# Designing a minibinder for CbpM

The target is the chaperone modulatory protein CbpM from Saezia sanguinis.

Target sequence: MNKTTVSATLISTTDPVNADDLAHLCGVQRDWVIRVVEVGILQPMQNTDISQWQFVSQDIARALEARRLEHLLNTNLDAVAMLMELSQEIRRLKSLLQTHGLPY

Starting binder sequence: DDDEEDDRLRRLIRRDIRRIERKIDELKPLWKENGNPDFRDIAEDLIKELNSALAAFRRALDDDDDD

Predicted structure:
């Protein structure tokens, strides 16, 4: 039991968090979480009622990045969403170039 | 055989080029509206990186044509 059989699972990010937990992790209010979903930075696993929104570790990392950019740039979340989408497109294209052996 | 894979790769590349161009066009209104110079600097750097990726894709299309 010292080396738990679930050590990877305990630190695993497969368990989703709700909007309040995400806000706590990012040091923001729940309204901020609503805004990042509205602008398309996050898409919850079940896009129904806010009380049922679920986010995984990839969403947590993306929310933290959005918060960092909003803070650094002192700008609105629409602009942040666009920068993050452009960054994601750059990463996808670089991966495509590498997959096909094309120099970048 | 190889011709079909090459054609598929060329279609994917052209589609991705069009997607990037549209994203840059979508960014321009936010660029104009935002008075924060740090936002403009980051957006310009991202646009430069996108243009570099576009150039790599266009070179790949030209290399395949061998013209």
């Amino acid at each position: 039991m010292n080396k738990t059989t679930v050590s990877a699972t305990l630190i695993s990010t497969t368990d989703p968090v709700n909007a309040d937990d995400l806000a706590h992790l990012c040091g923001v209010q729940r309204d901020w979480v609503i805004r990042v979903v509205e602008v398309g930075i996050l898409q919850p696993m079940q896009n129904t009622d806010i009380s049922q929104w679920q986010f995984v570790s990839q969403d947590i990392a993306r929310a933290l990045e959005a918060r960092r950019l909003e803070h650094l740039l002192n700008t609105n979340l629409d602009a942040v969403a666009m920068l993050m989408e452009l960054s994601q497109e750059i990463r996808r294209l670089k991966s495509l170039l590498q997959t096909h052996g094309l120099p970048y | 055989d190889d011709d079909e894979e090459d054609d598929r790769l060329r279609r994917l590349i052209r589609r991705d080029i069009r997607r990037i161009e549209r994203k840059i066009d979508e960014l321009k209104p936010l660029w104009k509206e935002n008075g924060n110079p740090d936002f403009r600097d980051i957006a310009e750097d991202l646009i430069k990186e996108l243009n570099s990726a576009l150039a790599a894709f266009r070179r790949a299309l030209d290399d395949d044509d061998d013209d």

Every structure and binding outcome here is computed, not measured.

## 1. Asp16 and Leu30

Problem: The starting binder has no reliably modelled placement on the target. What comes of mutating its aspartate 16 to tyrosine and leucine 30 to lysine?

Solution: The pair is predicted to weaken binding. Placement stays uncertain, so contacts cannot explain why.

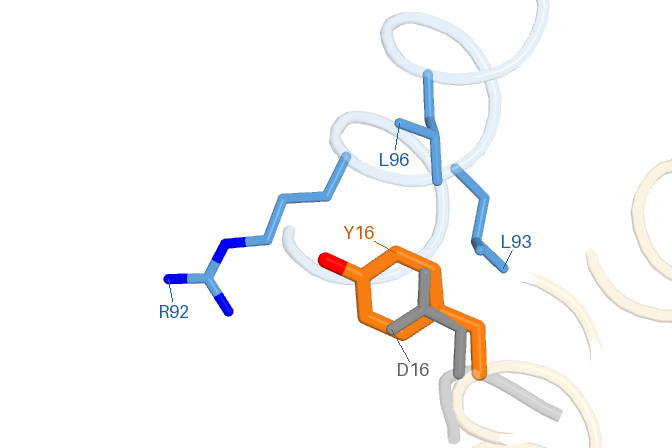
Aspartate 16 to tyrosine near target Arg92, Leu93 and Leu96, with the old side chain gray, the new one orange and target residues blue. Only one of the repeated predictions is pictured each time, with dashes for its possible hydrogen bonds; the description keeps to bonds found in a majority of the models.

## 2. Lys23 and Arg59

Problem: Neither binder residue has an established partner. How do lysine 23 to tryptophan and arginine 59 to isoleucine fare?

Solution: Together they are predicted to be damaging. Trading two positive charges for hydrophobic groups yields no dependable complex.

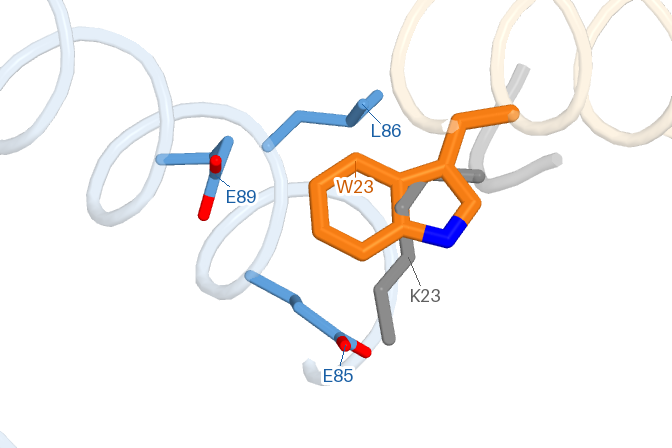
Lysine 23 to tryptophan near target Glu85, Leu86 and Glu89.

## 3. Arg19 and Leu50

Problem: Still without known contacts, what follows from arginine 19 to valine with leucine 50 to isoleucine?

Solution: Weaker binding is predicted, and the interface remains unresolved. The starting design stays the incumbent, the best so far.

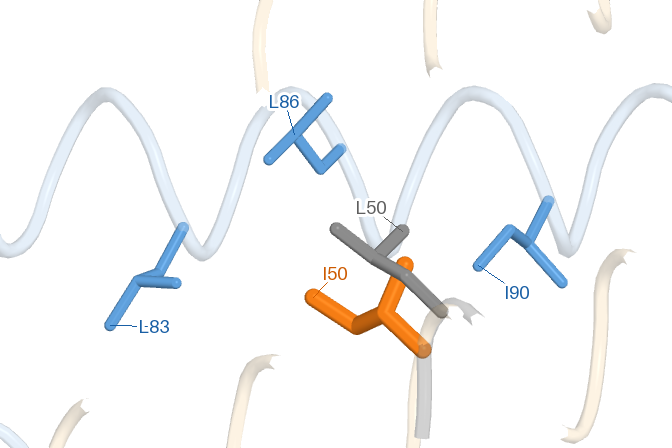
Leucine 50 to isoleucine near target Leu83, Leu86 and Ile90, with the old binder overlaid on the new pose.

## 4. Leu27 and Ala53

Problem: What about leucine 27 to lysine and alanine 53 to isoleucine, one in each helix of the unplaced binder?

Solution: This variant is predicted to strengthen binding and becomes the incumbent. A defined complex appears, with Lys27 against target Met82 and Ile53 among target Ile90, Leu93, Lys94 and Tyr104. Isoleucine plausibly fills a hydrophobic patch that alanine cannot, though either mutation may contribute.

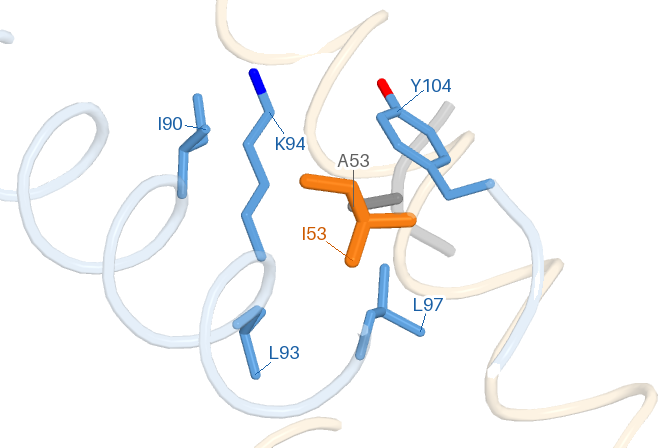
Alanine 53 to isoleucine among target Ile90, Leu93, Lys94 and Tyr104.

## 5. Leu46 and Glu49

Problem: Binder Leu46 rests on target Leu83, Leu86 and Ile90, while binder Glu49 touches Ile90 and forms a salt bridge with target Lys94. What do leucine 46 to proline and glutamate 49 to aspartate do?

Solution: They are predicted to weaken binding greatly, and the placement becomes unreliable. Proline probably disrupts the second helix, and the shorter aspartate may reach the lysine poorly.

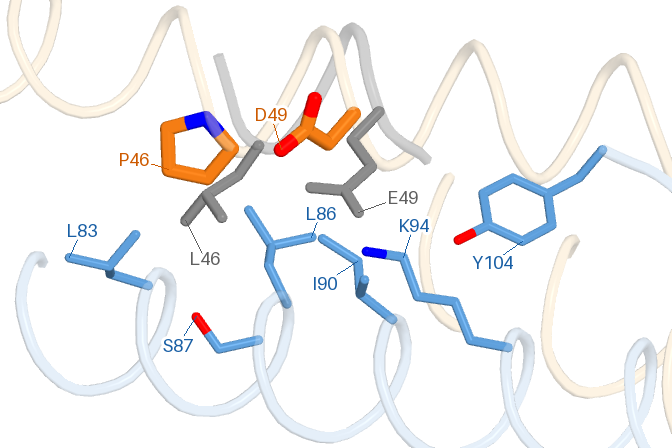
Leucine 46 to proline and glutamate 49 to aspartate near target Leu83, Leu86, Ile90 and Lys94.

## 6. Ile47

Problem: Binder Ile47 only grazes target Leu86. What is the effect of isoleucine 47 to alanine?

Solution: The mutation is predicted to be damaging, leaving the docking uncertain. So light a contact hardly explains this; isoleucine may also brace the binder's own helices.

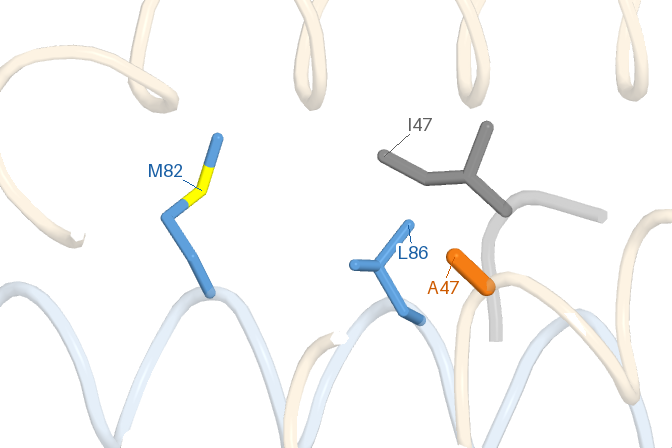
Isoleucine 47 to alanine near target Met82 and Leu86.

## 7. Ala60

Problem: Binder Ala60 lies against target Leu102. How does alanine 60 to valine compare?

Solution: It is predicted to be tolerated, and the incumbent stays. Valine keeps the contact. Binder Phe39 gains target Met82 while binder Phe57 loses Leu102, shifts that may cancel.

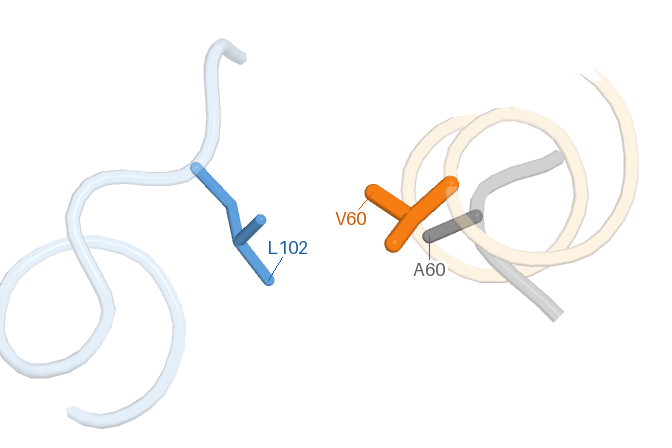
Alanine 60 to valine beside target Leu102.

## 8. Ile53 and Ala56

Problem: Binder Ile53 sits among target Ile90, Leu93, Lys94 and Tyr104, and binder Ala56 brushes target Leu97 and Pro103. What follows from isoleucine 53 to tyrosine with alanine 56 to isoleucine?

Solution: Binding is predicted to weaken, and no trustworthy complex emerges. Two larger side chains one turn apart may crowd this patch.

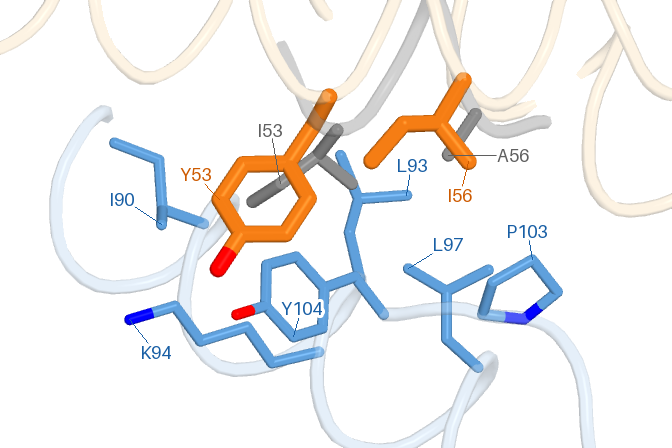
Isoleucine 53 to tyrosine and alanine 56 to isoleucine near target Ile90, Leu93, Leu97 and Tyr104.

## 9. Lys23

Problem: Binder Lys23 leans on target Glu85 and forms a salt bridge with it. What does lysine 23 to phenylalanine bring?

Solution: The mutation is predicted to be advantageous, giving a new incumbent. The ring covers target Glu85 and Leu86, and binder Lys27 takes over the salt bridge, so the design seems to gain hydrophobic contact while keeping the charge pair. Binder Asp16 also reaches target Leu93, though binder Ile20 and Leu46 lose target Glu89 and Leu83, respectively.

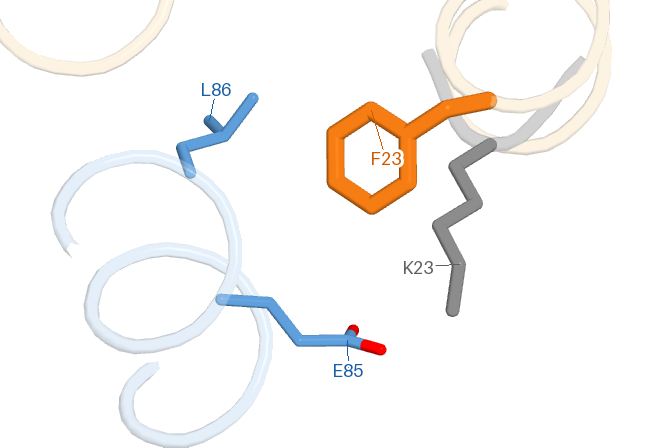
Lysine 23 to phenylalanine beside target Glu85 and Leu86.

## 10. Arg19

Problem: Binder Arg19 lies near another positive charge, target Arg92. How does arginine 19 to lysine fare?

Solution: It is predicted to weaken binding. Lysine makes no lasting contact with the target. Losing a like-charge neighbour should be harmless, so the contacts leave this unexplained.

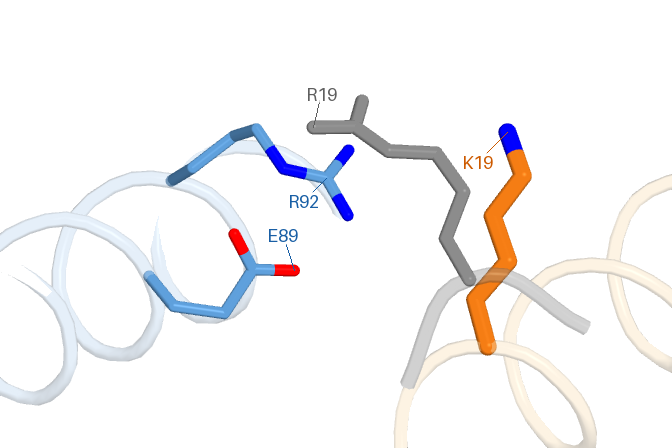
Arginine 19 to lysine near target Glu89 and Arg92.

## 11. Leu46

Problem: Binder Leu46 now touches target Leu86 and Ile90. What happens with leucine 46 to phenylalanine?

Solution: Predicted binding is essentially unchanged, and the incumbent stands. The ring adds target Leu83 and Ser87, and binder Phe23 gains target Glu89. However, binder Asp16 loses target Leu93 and its salt bridge with target Arg92, possibly offsetting the gains.

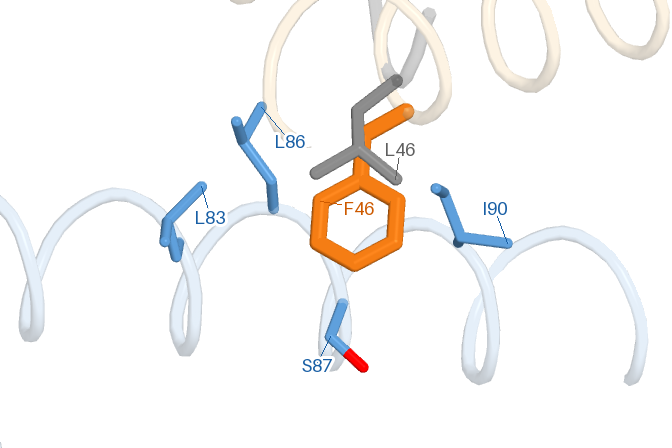
Leucine 46 to phenylalanine among target Leu83, Leu86, Ser87 and Ile90.

## 12. Phe23 and Ile53

Problem: Binder Phe23 covers target Glu85 and Leu86, and binder Ile53 occupies the patch around target Ile90 and Leu93. What comes of phenylalanine 23 to aspartate with isoleucine 53 to methionine?

Solution: The pair is predicted to be severely damaging, with no settled placement. Aspartate would face the like-charged Glu85, and flexible methionine may fit less snugly; their effects cannot be separated.

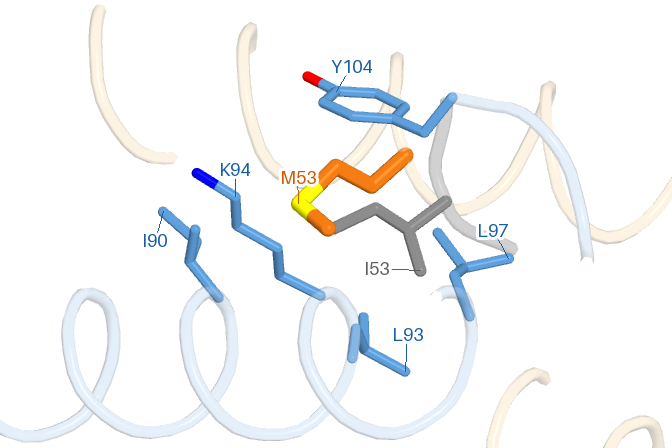
Isoleucine 53 to methionine near target Ile90, Leu93, Lys94 and Tyr104.

## 13. Leu46 and Phe57

Problem: Binder Leu46 meets target Leu86 and Ile90, and binder Phe57 spans target Leu93, Leu96, Leu97 and Leu102. How do leucine 46 to isoleucine and phenylalanine 57 to isoleucine compare?

Solution: Much weaker binding is predicted, and the docking becomes doubtful. Both sites stay hydrophobic, so shape probably matters: isoleucine branches close to the backbone and lacks the ring's reach.

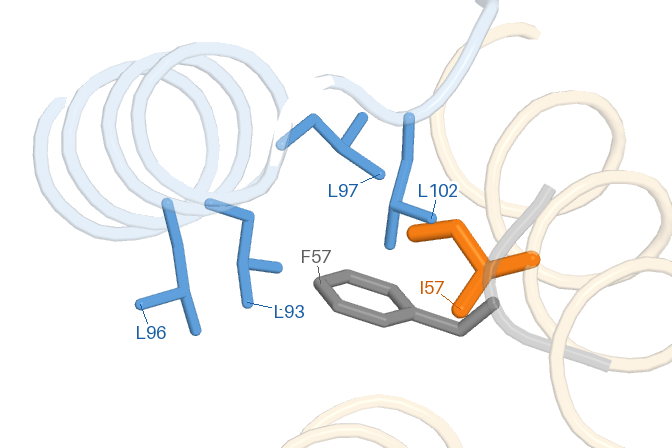
Phenylalanine 57 to isoleucine near target Leu93, Leu96, Leu97 and Leu102, with the variant overlaid on the earlier pose.

## 14. Ile53

Problem: Binder Ile53 still contacts target Ile90, Leu93, Lys94 and Tyr104. What does isoleucine 53 to serine do alone?

Solution: It is predicted to weaken binding sharply, and the complex is no longer well defined. Small, polar serine presumably leaves the patch unfilled, which points to this position as an anchor.

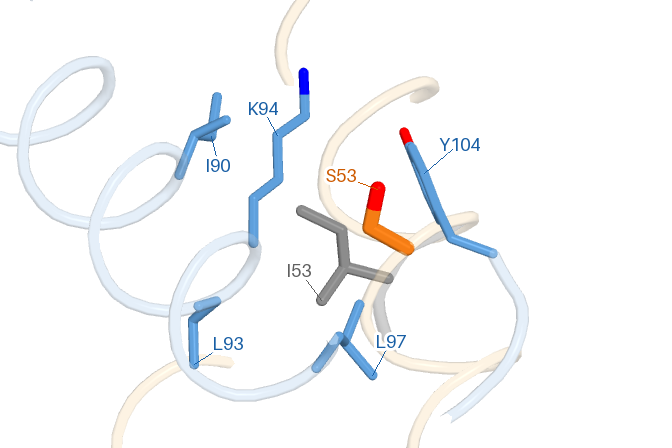
Isoleucine 53 to serine near target Ile90, Leu93, Lys94 and Tyr104, with the variant overlaid on the earlier pose.

## 15. Ala60

Problem: With binder Ala60 against target Leu102, what follows from alanine 60 to glutamate?

Solution: This mutation is predicted to be damaging. Glutamate still touches Leu102, but binder Phe57 loses that leucine and binder Lys27 loses its salt bridge with target Glu85. Valine also displaces the Phe57 contact without a predicted cost, so charge beside a hydrophobic residue is the likelier problem.

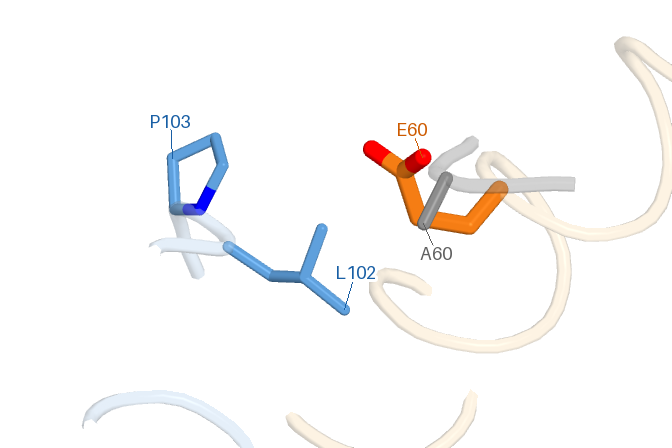
Alanine 60 to glutamate near target Leu102 and Pro103.

## 16. Ile20

Problem: Binder Ile20 rests against target Leu93. What is the effect of isoleucine 20 to threonine?

Solution: Binding is predicted to strengthen, and this variant becomes the incumbent. Threonine keeps Leu93, binder Phe23 and Leu50 gain target Glu89, and binder Leu46 regains target Leu83. The smaller side chain may let the helices settle closer to the target.

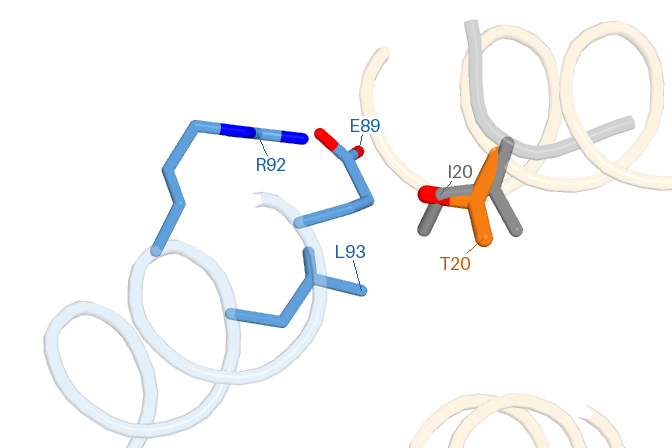
Isoleucine 20 to threonine near target Glu89, Arg92 and Leu93.

## 17. Asp16 and Phe39

Problem: Binder Asp16 forms a salt bridge with target Arg92, and binder Phe39 lies on target Ala79, Met82 and Leu83. What do aspartate 16 to glutamate and phenylalanine 39 to valine bring?

Solution: They are predicted to strengthen binding greatly, and both carry forward. Glu16 keeps the bridge and reaches target Leu96, although it nears the like-charged target Glu89. Val39 gives up Met82, keeps Ala79 and Leu83, and adds target Leu73 and Thr75.

Elsewhere, binder Leu12 meets Leu96, binder Lys27 shifts from Met82 onto target Glu85 and Leu86, and binder Leu46 and Ile47 lose Leu83 and Leu86, respectively. Longer reach at one site and less bulk at the other may seat the binder better, but neither is tested alone.

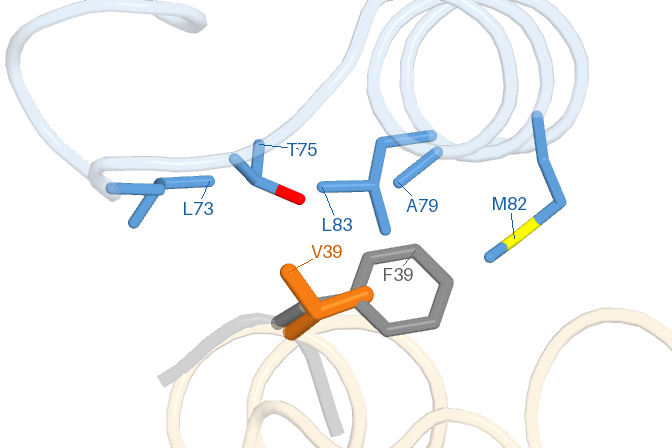
Phenylalanine 39 to valine among target Leu73, Thr75, Ala79, Met82 and Leu83.

## 18. Glu49 and Ala56

Problem: Binder Glu49 touches target Ile90, pairs with target Lys94 and hydrogen-bonds to target Tyr104; binder Ala56 skims target Leu97, Pro103 and Tyr104. How do glutamate 49 to alanine and alanine 56 to isoleucine fare?

Solution: The variant is predicted to weaken binding. Ala49 retains only Ile90. Ile56 presses on all three neighbours and binder Ile53 gains Leu97, but binder Ile13 and Ser52 lose target Leu102 and Tyr104, respectively. The added packing apparently cannot repay these losses and the missing polar bonds.

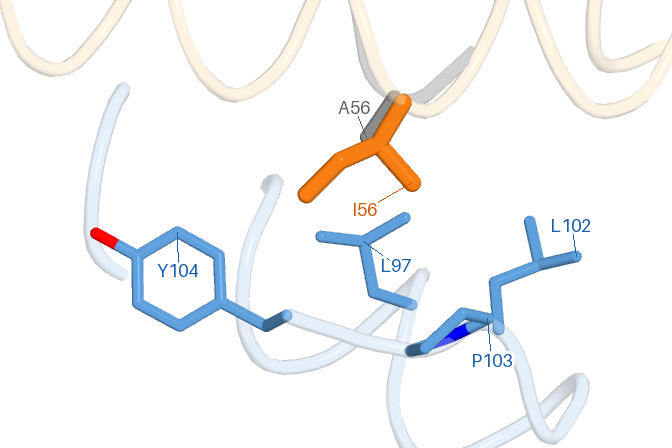
Alanine 56 to isoleucine near target Leu97, Leu102, Pro103 and Tyr104.

## What the predictions favor

Variant 17 is best overall, with a confidently modelled interface and far stronger predicted binding than the start. It carries Glu16, Thr20, Phe23, Lys27, Val39 and Ile53.

Final binder sequence: DDDEEDDRLRRLIRREIRRTERFIDEKKPLWKENGNPDVRDIAEDLIKELNSILAAFRRALDDDDDD

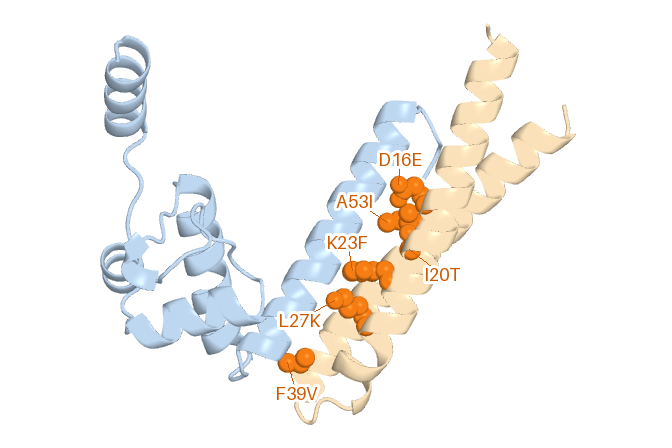
The final complex, with the target pale blue, the binder pale orange and side chains that differ from the start as orange spheres.

The predictions favor hydrophobic coverage along the target's helix from Ala79 to Leu97 and the loop beyond. Binder Ile53 anchors the patch around target Ile90 and Leu93, with binder Phe57 over the adjoining leucines. Binder position 23 favors phenylalanine against target Leu86, and position 46 accepts leucine or phenylalanine. Modest side chains suit binder positions 20 and 60, and probably 39.

The favored design also pairs charges: binder Glu16 with target Arg92, binder Lys27 with target Glu85, and binder Glu49 with target Lys94.

In the binder, the predictions argue against serine at 53, glutamate at 60, alanine at 47 and lysine at 19. Less certainly, since these come only in pairs, they discourage proline at 46, aspartate at 23, shortening Glu49, enlarging Ala56 and removing the ring at 57.